The target is a MarR family transcriptional regulator from Coprobacillaceae.

Target sequence: MQENVKVMIDKVAVLRKVVGKYMMRNFKDMPLTGDQSRLLFVIKEHGHSQKEVAQYLHISDATLSVRIKRLEEAGYIIREQNPQDKRHSTVRLSKLGEEYLEICKDKMRHMEEVCSRGLTKEDHDAVLHMIDMIIKNMEDELKEEDDA

Starting nanobody, numbered sequentially along the chain: EVQLLESGGGLVQPGGSLRLSCAASGFPFDEYAMSWVRQAPGKGPEWVSGIDSGGGDTYYARSVKGRFTISRDNSKNTLYLQMNSLRAEDTAVYYCAREDFIVDSYGLFPIFDYRGQGTLVTVSS

Predicted structure:
């Protein structure tokens, strides 16, 4: 049982590496980077507040402003004045931005289908449960050390 | 901590050659795919070339294919970029990057994890 924890940690690292290679290969011919693609997803959900977008991405307001400007110039984002608070502009996706996001979603959906070949919902649920328990055990131990 | 240190940049005439190096430390270099990313003044980052962890598969942006060669020496934890037939449009700060991805509720997004100051390549007569 204890030997399997070490093997499991090794396999998780290998899994992350293989998935990363697959995603890098699938995005390298795309017109936007992964960072830019992620920004479009966040703007679709949170574009009403650039502060919320910056907080979600863990970047400065200045960095976000530069990234938004570049995507706006490339035609993926439309800037709109907030009619109820003119000090805060909002941003949303253009039609081109929406179409690009659908391409990204299709790529991610395909990766998930490949990962799930031969696996049942019960398999997925069991793996998630076991990983969550291990994470909680380690987080609880770390919290006890902090509280001591 | 992860450290990436780029070197080998400089001033070169069009048609010339340069070889960039990137010394890596603080992570298991031979387990990571690596890339070169460049940033021209006033522009966003542009992916240039990538290489898998073992060095067997290499990939190039169309703008550099046939002119640039990426390689790595895992025994020295070093990534290289041989740049031949240089053009003015190749002028940029070149960064060595570890390939990685971010996972969040929206999905999986490939990123380039670069932390060095880069090395400036200037192609000019």
């Amino acid at each position: 049982m204890q030997e399997n924890v070490k093997v499991m940690i090794d396999k998780v690292a290998v899994l992350r590496k293989v998935v990363g290679k697959y995603m890098m290969r699938n995005f390298k011919d795309m017109p936007l980077t992964g960072d830019q693609s992620r920004l479009l997803f966040v703007i679709k959900e949170h574009g009403h507040s650039q502060k919320e977008v910056a907080q979600y991405l863990h970047i400065s307001d200045a960095t976000l402003s530069v990234r938004i400007k570049r995507l706006e110039e490339a035609g993926y984002i439309i800037r709109e004045q907030n009619p109820q608070d003119k000090r805060h502009s909002t941003v949303r996706l253009s039609k081109l931005g929406e179409e690009y996001l659908e391409i990204c979603k299709d790529k991610m959906r395909h990766m998930e289908e490949v990962c799930s070949r031969g696996l049942t919902k019960e398999d997925h649920d069991a793996v998630l449960h076991m990983i969550d328990m291990i994470i909680k055990n380690m987080e609880d131990e770390l919290k006890e050390e902090d509280d001591a | 901590e992860v450290q990436l240190l780029e070197s080998g940049g400089g001033l070169v005439q069009p048609g010339g050659s340069l070889r960039l190096s990137c010394a890596a430390s603080g992570f298991p270099f031979d387990e990571y795919a690596m890339s070169w990313v460049r940033q021209a003044p006033g522009k966003g980052p542009e992916w240039v070339s990538g290489i898998d962890s073992g060095g067997g598969d290499t990939y190039y942006a169309r703008s550099v294919k046939g002119r640039f060669t990426i390689s790595r020496d895992n025994s020295k934890n070093t990534l290289y970029l041989q740049m031949n037939s240089l053009r003015a449009e190749d002028t940029a700060v070149y960064y060595c990057a570890r390939e990685d991805f971010i996972v969040d509720s929206y999905g999986l997004f490939p990123i380039f994890d670069y932390r060095g100051q880069g090395t400036l390549v200037t192609v000019s007569s």

All structures and effects described here are computed from predicted binding interfaces, not measured.

The first variant, G55->T + D100->E + P110->F + F112->I, is predicted to bind more weakly than the starting design, which remains the parent. In the parent's CDR3, D100 forms a salt bridge with target R16, P110 nestles among target M23, M24, F27 and G34, and F112 rests on target M24. G55 in CDR2 makes no stable contact. Phenylalanine may fit poorly in the compact proline's place, but the variant cannot be placed reliably on the target, so the cause is uncertain.

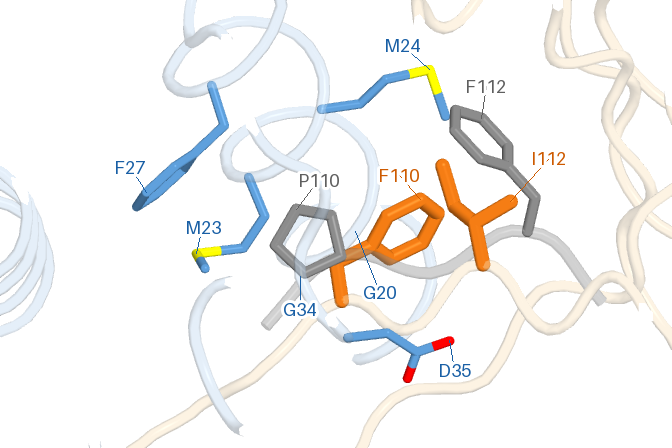
P110->F and F112->I near target M23, M24, F27 and G34, with old side chains gray, new ones orange and target residues blue. Throughout, dashed lines are the polar contacts of just the one model drawn; the discussion ignores those that don't recur across predictions.

Y59->W + G107->L + P110->Y scores far below the parent. Y59 in CDR2 and G107 in CDR3 only graze target R25 and M108, respectively. All three changes add bulk, and no dependable binding geometry emerges. Crowding is plausible, though it cannot be traced to one position.

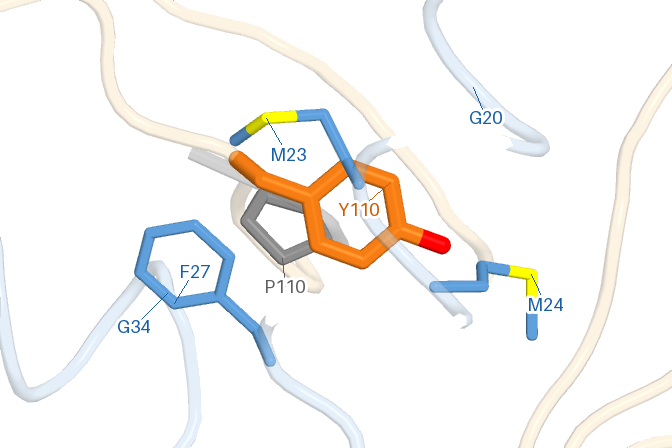
P110->Y beside target M23, M24, F27 and G34.

With Y59->G + E99->W + F101->E + S105->Y, computed binding goes down sharply. In the parent, E99 lies against target M24, S105 hydrogen bonds to target Y56, and F101 covers target R16, V19 and G20. The new contacts are uncertain, but placing a carboxylate where an aromatic ring lay against a helix probably carries a cost.

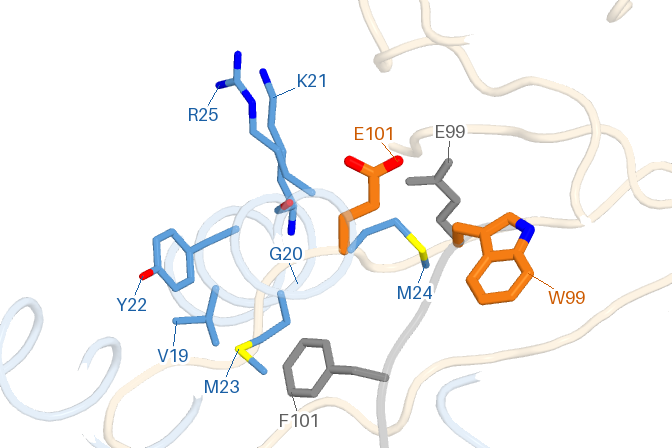
F101->E and E99->W, overlaid on the parent's pose, near target V19, G20, M23 and M24.

D52->M + Y59->F + P110->R scores about level with the parent and is not kept. In CDR2, glancing contacts become fuller ones, M52 with target K21 and M24, and F59 with target M24 and R25. R110 gives up target M23 and F27 but still touches M24 and forms a backbone hydrogen bond with G34. Binder F101 meanwhile loses target R16 and gains M23. Gains and losses may cancel, and a large side chain at position 110 is evidently not always ruinous.

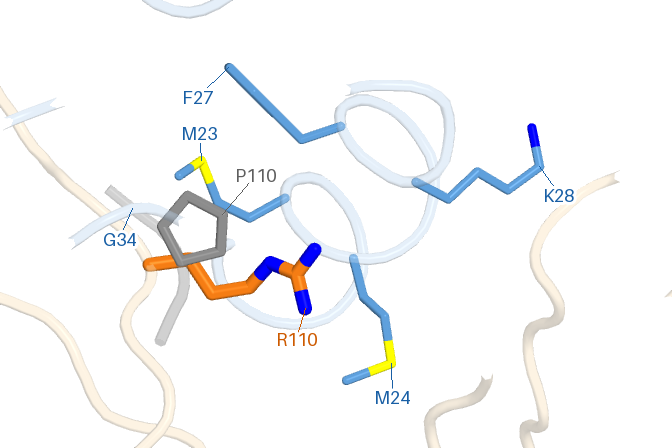
P110->R among target M23, M24, F27 and G34.

S105->R + L108->V is predicted to boost binding and becomes the parent. Position 105 trades its hydrogen bond to target Y56 for a salt bridge with target E45, a suitable partner for the long, positive arginine. The smaller V108 keeps leucine's contact with target M111 and adds M23. Either change could supply the gain, which comes despite the loss of binder F101's backbone hydrogen bond to target R16.

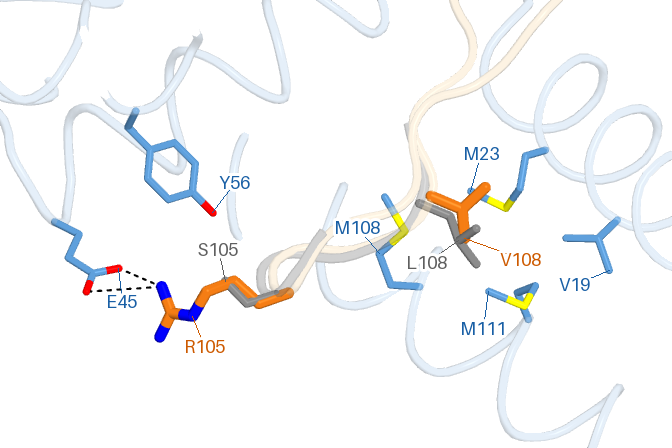
L108->V and S105->R with target M23, E45, Y56 and M111.

D100->S + D104->E is predicted to diminish binding greatly. The parent's two aspartates form salt bridges, D100 with target R16 and D104 with target R38. Serine removes one charge, while glutamate moves the other a methylene farther out. Reach may therefore matter as well as charge, although the variant's placement is too uncertain to show this.

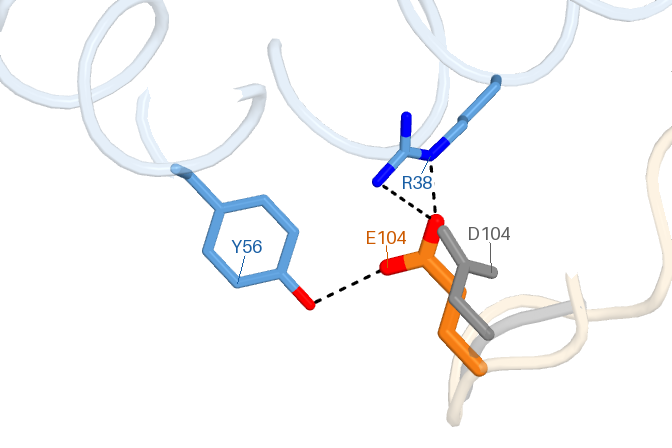
D104->E near target R38 and Y56.

Y106->L + F109->W + P110->L + F112->V falls far below the parent in computed binding. These changes rework much of CDR3's hydrophobic surface. Y106 lies on target F41, V42 and Y56 and hydrogen bonds to E45, while F109 fits among target G34, S37, R38, F41 and M108. P110 and F112 both meet target M24. No reliable complex is predicted, perhaps because the new side chains no longer match this surface in shape.

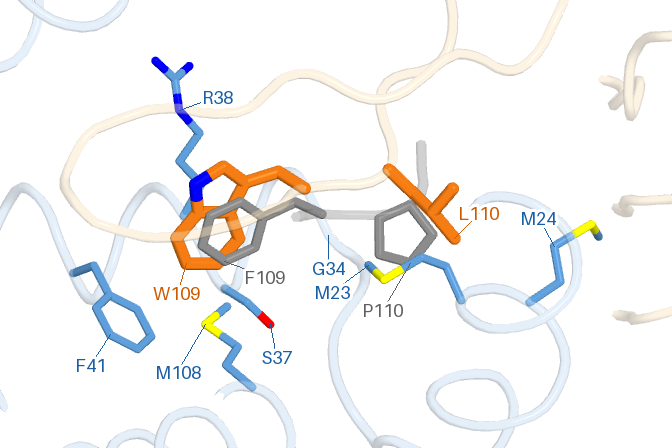
F109->W and P110->L near target M23, G34, R38, F41 and M108.

D57->E + F112->I leaves computed binding essentially unchanged, and the parent stays. In CDR2, E57 preserves aspartate's salt bridges with target K21 and R25, whose flexible side chains seem to accommodate either acid. I112 loses the contact with target M24, as does binder P110, while binder A33 gains one. The ring at position 112 thus appears dispensable.

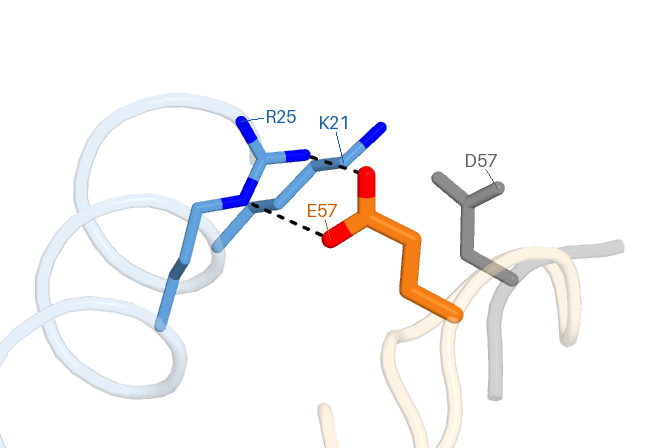
D57->E facing target K21 and R25.

E31->D + G54->D + D100->N also scores on a par with the parent and is set aside. Either acid at CDR1 position 31 only brushes target K17, and D54 in CDR2, like the glycine before it, finds no lasting partner. N100 replaces the salt bridge to target R16 with a hydrogen bond, which suggests that a neutral polar group suffices there.

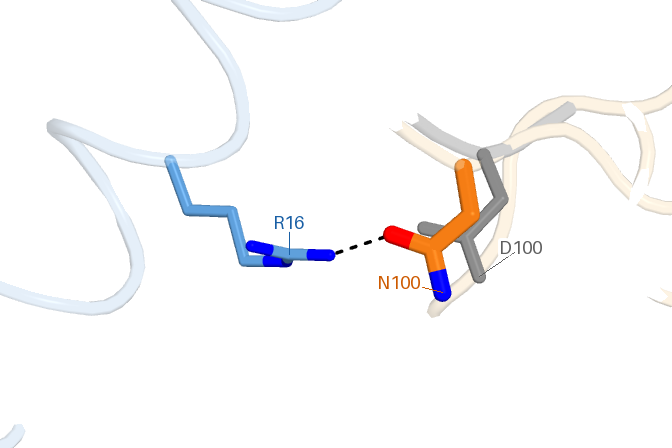
D100->N next to target R16.

E31->D + D100->N + F112->I is predicted to bind more tightly and becomes the parent. This time D31 settles against target K17, forming a salt bridge with it and a backbone hydrogen bond to target R16. Binder Y32 and A33 gain contacts with target R16 and M24, respectively, and binder D52 pairs with target K21. N100 now only skims R16, and I112 leaves M24. Each change has already appeared in a variant with no net effect, so the benefit seems to depend on the combination, perhaps through closer seating of CDR1.

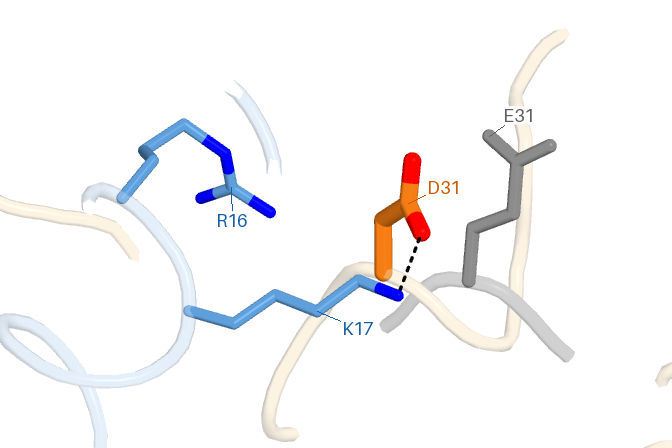
E31->D beside target R16 and K17.

Computed binding goes down with D52->E + D104->T. The salt bridges from D52 to target K21 and from D104 to target R38 both fade to marginal contacts, and binder F109 loses target G34. Threonine lacks the charge to pair with arginine, and glutamate may be too long for position 52. Their separate costs are unknown.

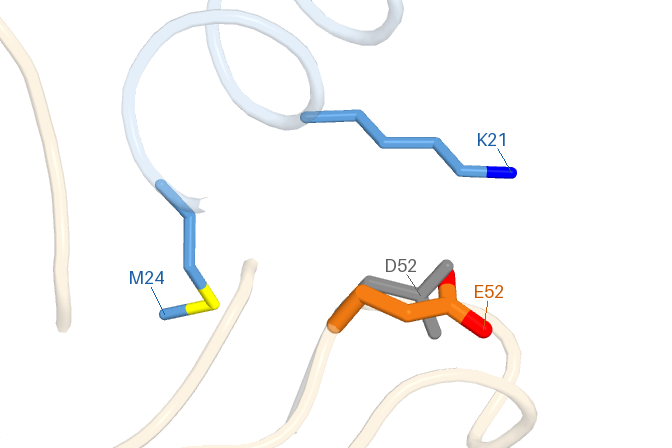
D52->E near target K21 and M24.

D31->R + D52->E + D104->I is predicted to bind much more weakly. The three parent aspartates pair with target K17, K21 and R38, respectively. Arginine would bring a positive charge toward a lysine, and isoleucine cannot form a salt bridge. Poorer charge complementarity is a reasonable inference, although there is no trustworthy structure to confirm it.

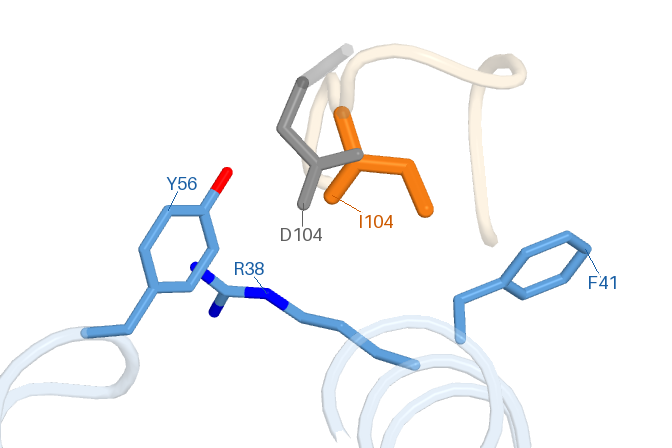
D104->I with target R38, F41 and Y56.

D31->N + I51->V makes no appreciable difference to predicted binding and is not carried forward. N31 loses the salt bridge to target K17 but still lies against it and keeps the backbone hydrogen bond to target R16. Position 51 in CDR2 stays at the fringe of target M24. The negative charge at position 31 therefore seems optional.

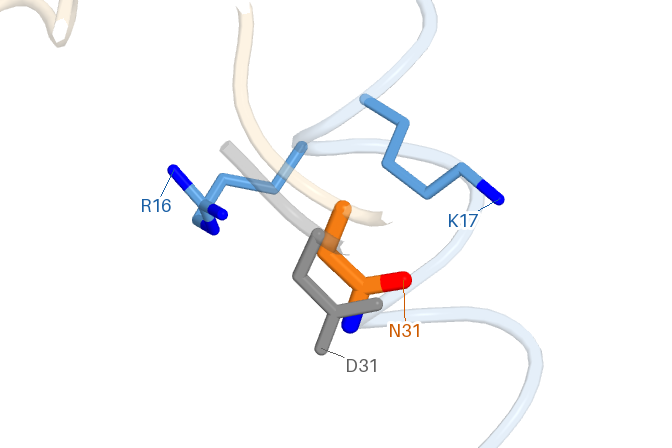
D31->N alongside target R16 and K17.

D52->Q + P110->A scores far below the parent. Q52 touches target K21 and M24 but cannot keep the salt bridge to K21. A110 hardly reaches the target M23, F27 and G34 patch that proline occupied, and binder A33 loses target M24. Alanine offers less nonpolar surface and restrains the backbone less than proline, so a looser CDR3 may compound the lost charge pair.

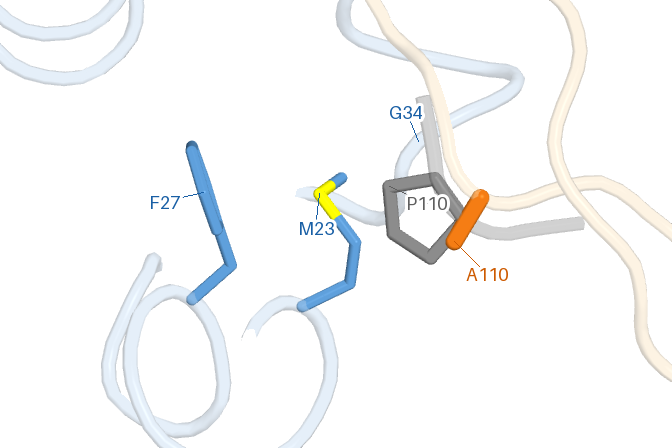
P110->A opposite target M23, F27 and G34.

D57->Y + I102->D is predicted to diminish binding. Y57 stays against target R25 and hydrogen bonds to it, but aspartate's salt bridges to K21 and R25 are gone, as is the one from binder D52 to target K21. In CDR3, D102 exchanges isoleucine's packing against target R38 for a salt bridge. That new pair apparently cannot offset the losses, possibly because binder D104 already supplies R38 with a partner.

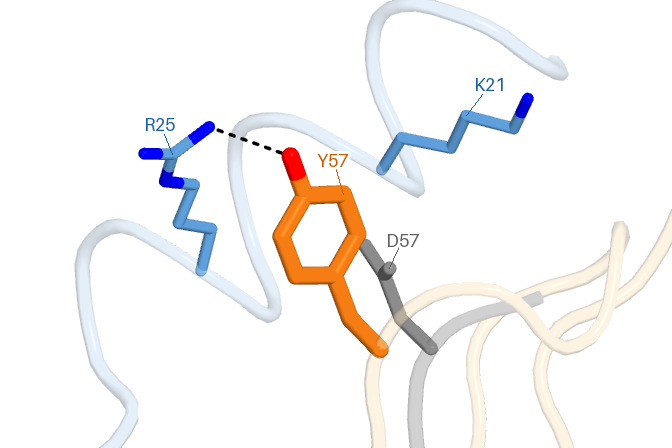
D57->Y near target K21 and R25.

With P28->T + A33->G + G54->D + G56->D, computed binding goes up, and the changes are kept. Two CDR2 glycines without stable contacts become charged partners, D54 for target K17 and K21, and D56 for K21. Binder D31 and D52 relinquish their salt bridges to those lysines, while binder D30 and S53 gain contacts with K17. In CDR1, position 28 remains off the interface and G33 retains little contact with target M24. The added acids are the likeliest explanation, although G54->D found no partner in an earlier variant and may need the accompanying changes.

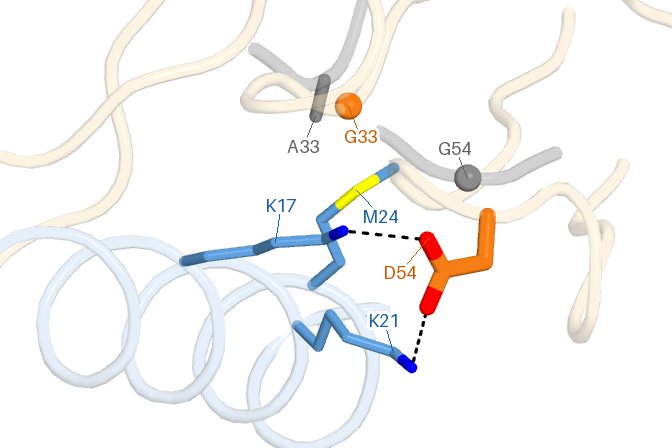
G54->D and A33->G with target K17, K21 and M24.

This last variant is the best overall. It carries P28->T + E31->D + A33->G + G54->D + G56->D + D100->N + S105->R + L108->V + F112->I and is predicted to bind far more tightly than the starting design, with a confidently modelled interface.

Final sequence: EVQLLESGGGLVQPGGSLRLSCAASGFTFDDYGMSWVRQAPGKGPEWVSGIDSDGDDTYYARSVKGRFTISRDNSKNTLYLQMNSLRAEDTAVYYCARENFIVDRYGVFPIIDYRGQGTLVTVSS

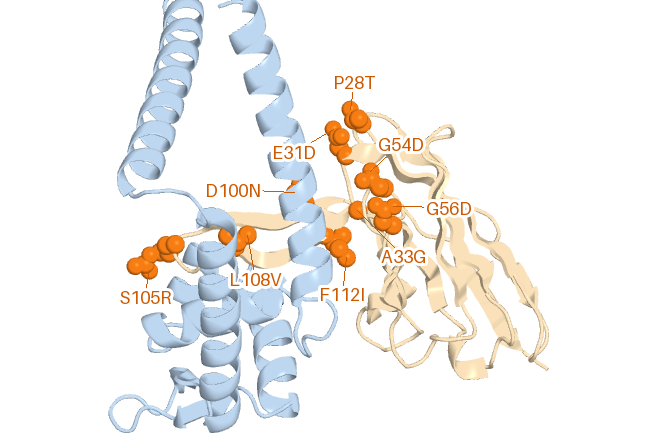
The final complex, with the target pale blue, the binder pale orange and side chains that differ from the start as orange spheres.

The predictions favor a binder whose CDR3 presents a closely fitted hydrophobic surface. Aromatic F101 covers target V19, G20 and M23, Y106 lies on target F41 and V42, and F109 sits among target G34, R38, F41 and M108. Compact V108 meets target M23 and M111, and P110 fits against target M23, F27 and G34. Around this core they favor complementary charges: acids at binder positions 54, 56 and 57 for target K17, K21 and R25, aspartate at 104 for target R38, and arginine at 105 for target E45. Binder positions 31 and 100 tolerate a neutral amide, and 112 needs no aromatic ring.

The predictions argue against reshaping the aromatic core, replacing D104, or stripping acids from CDR2 where they pair with the target's basic helix. Proline is the safest choice at 110, where arginine is the only replacement tried that appears in a variant without a predicted loss. Because every variant combines several changes, these preferences are better supported as a pattern than as rules for single residues.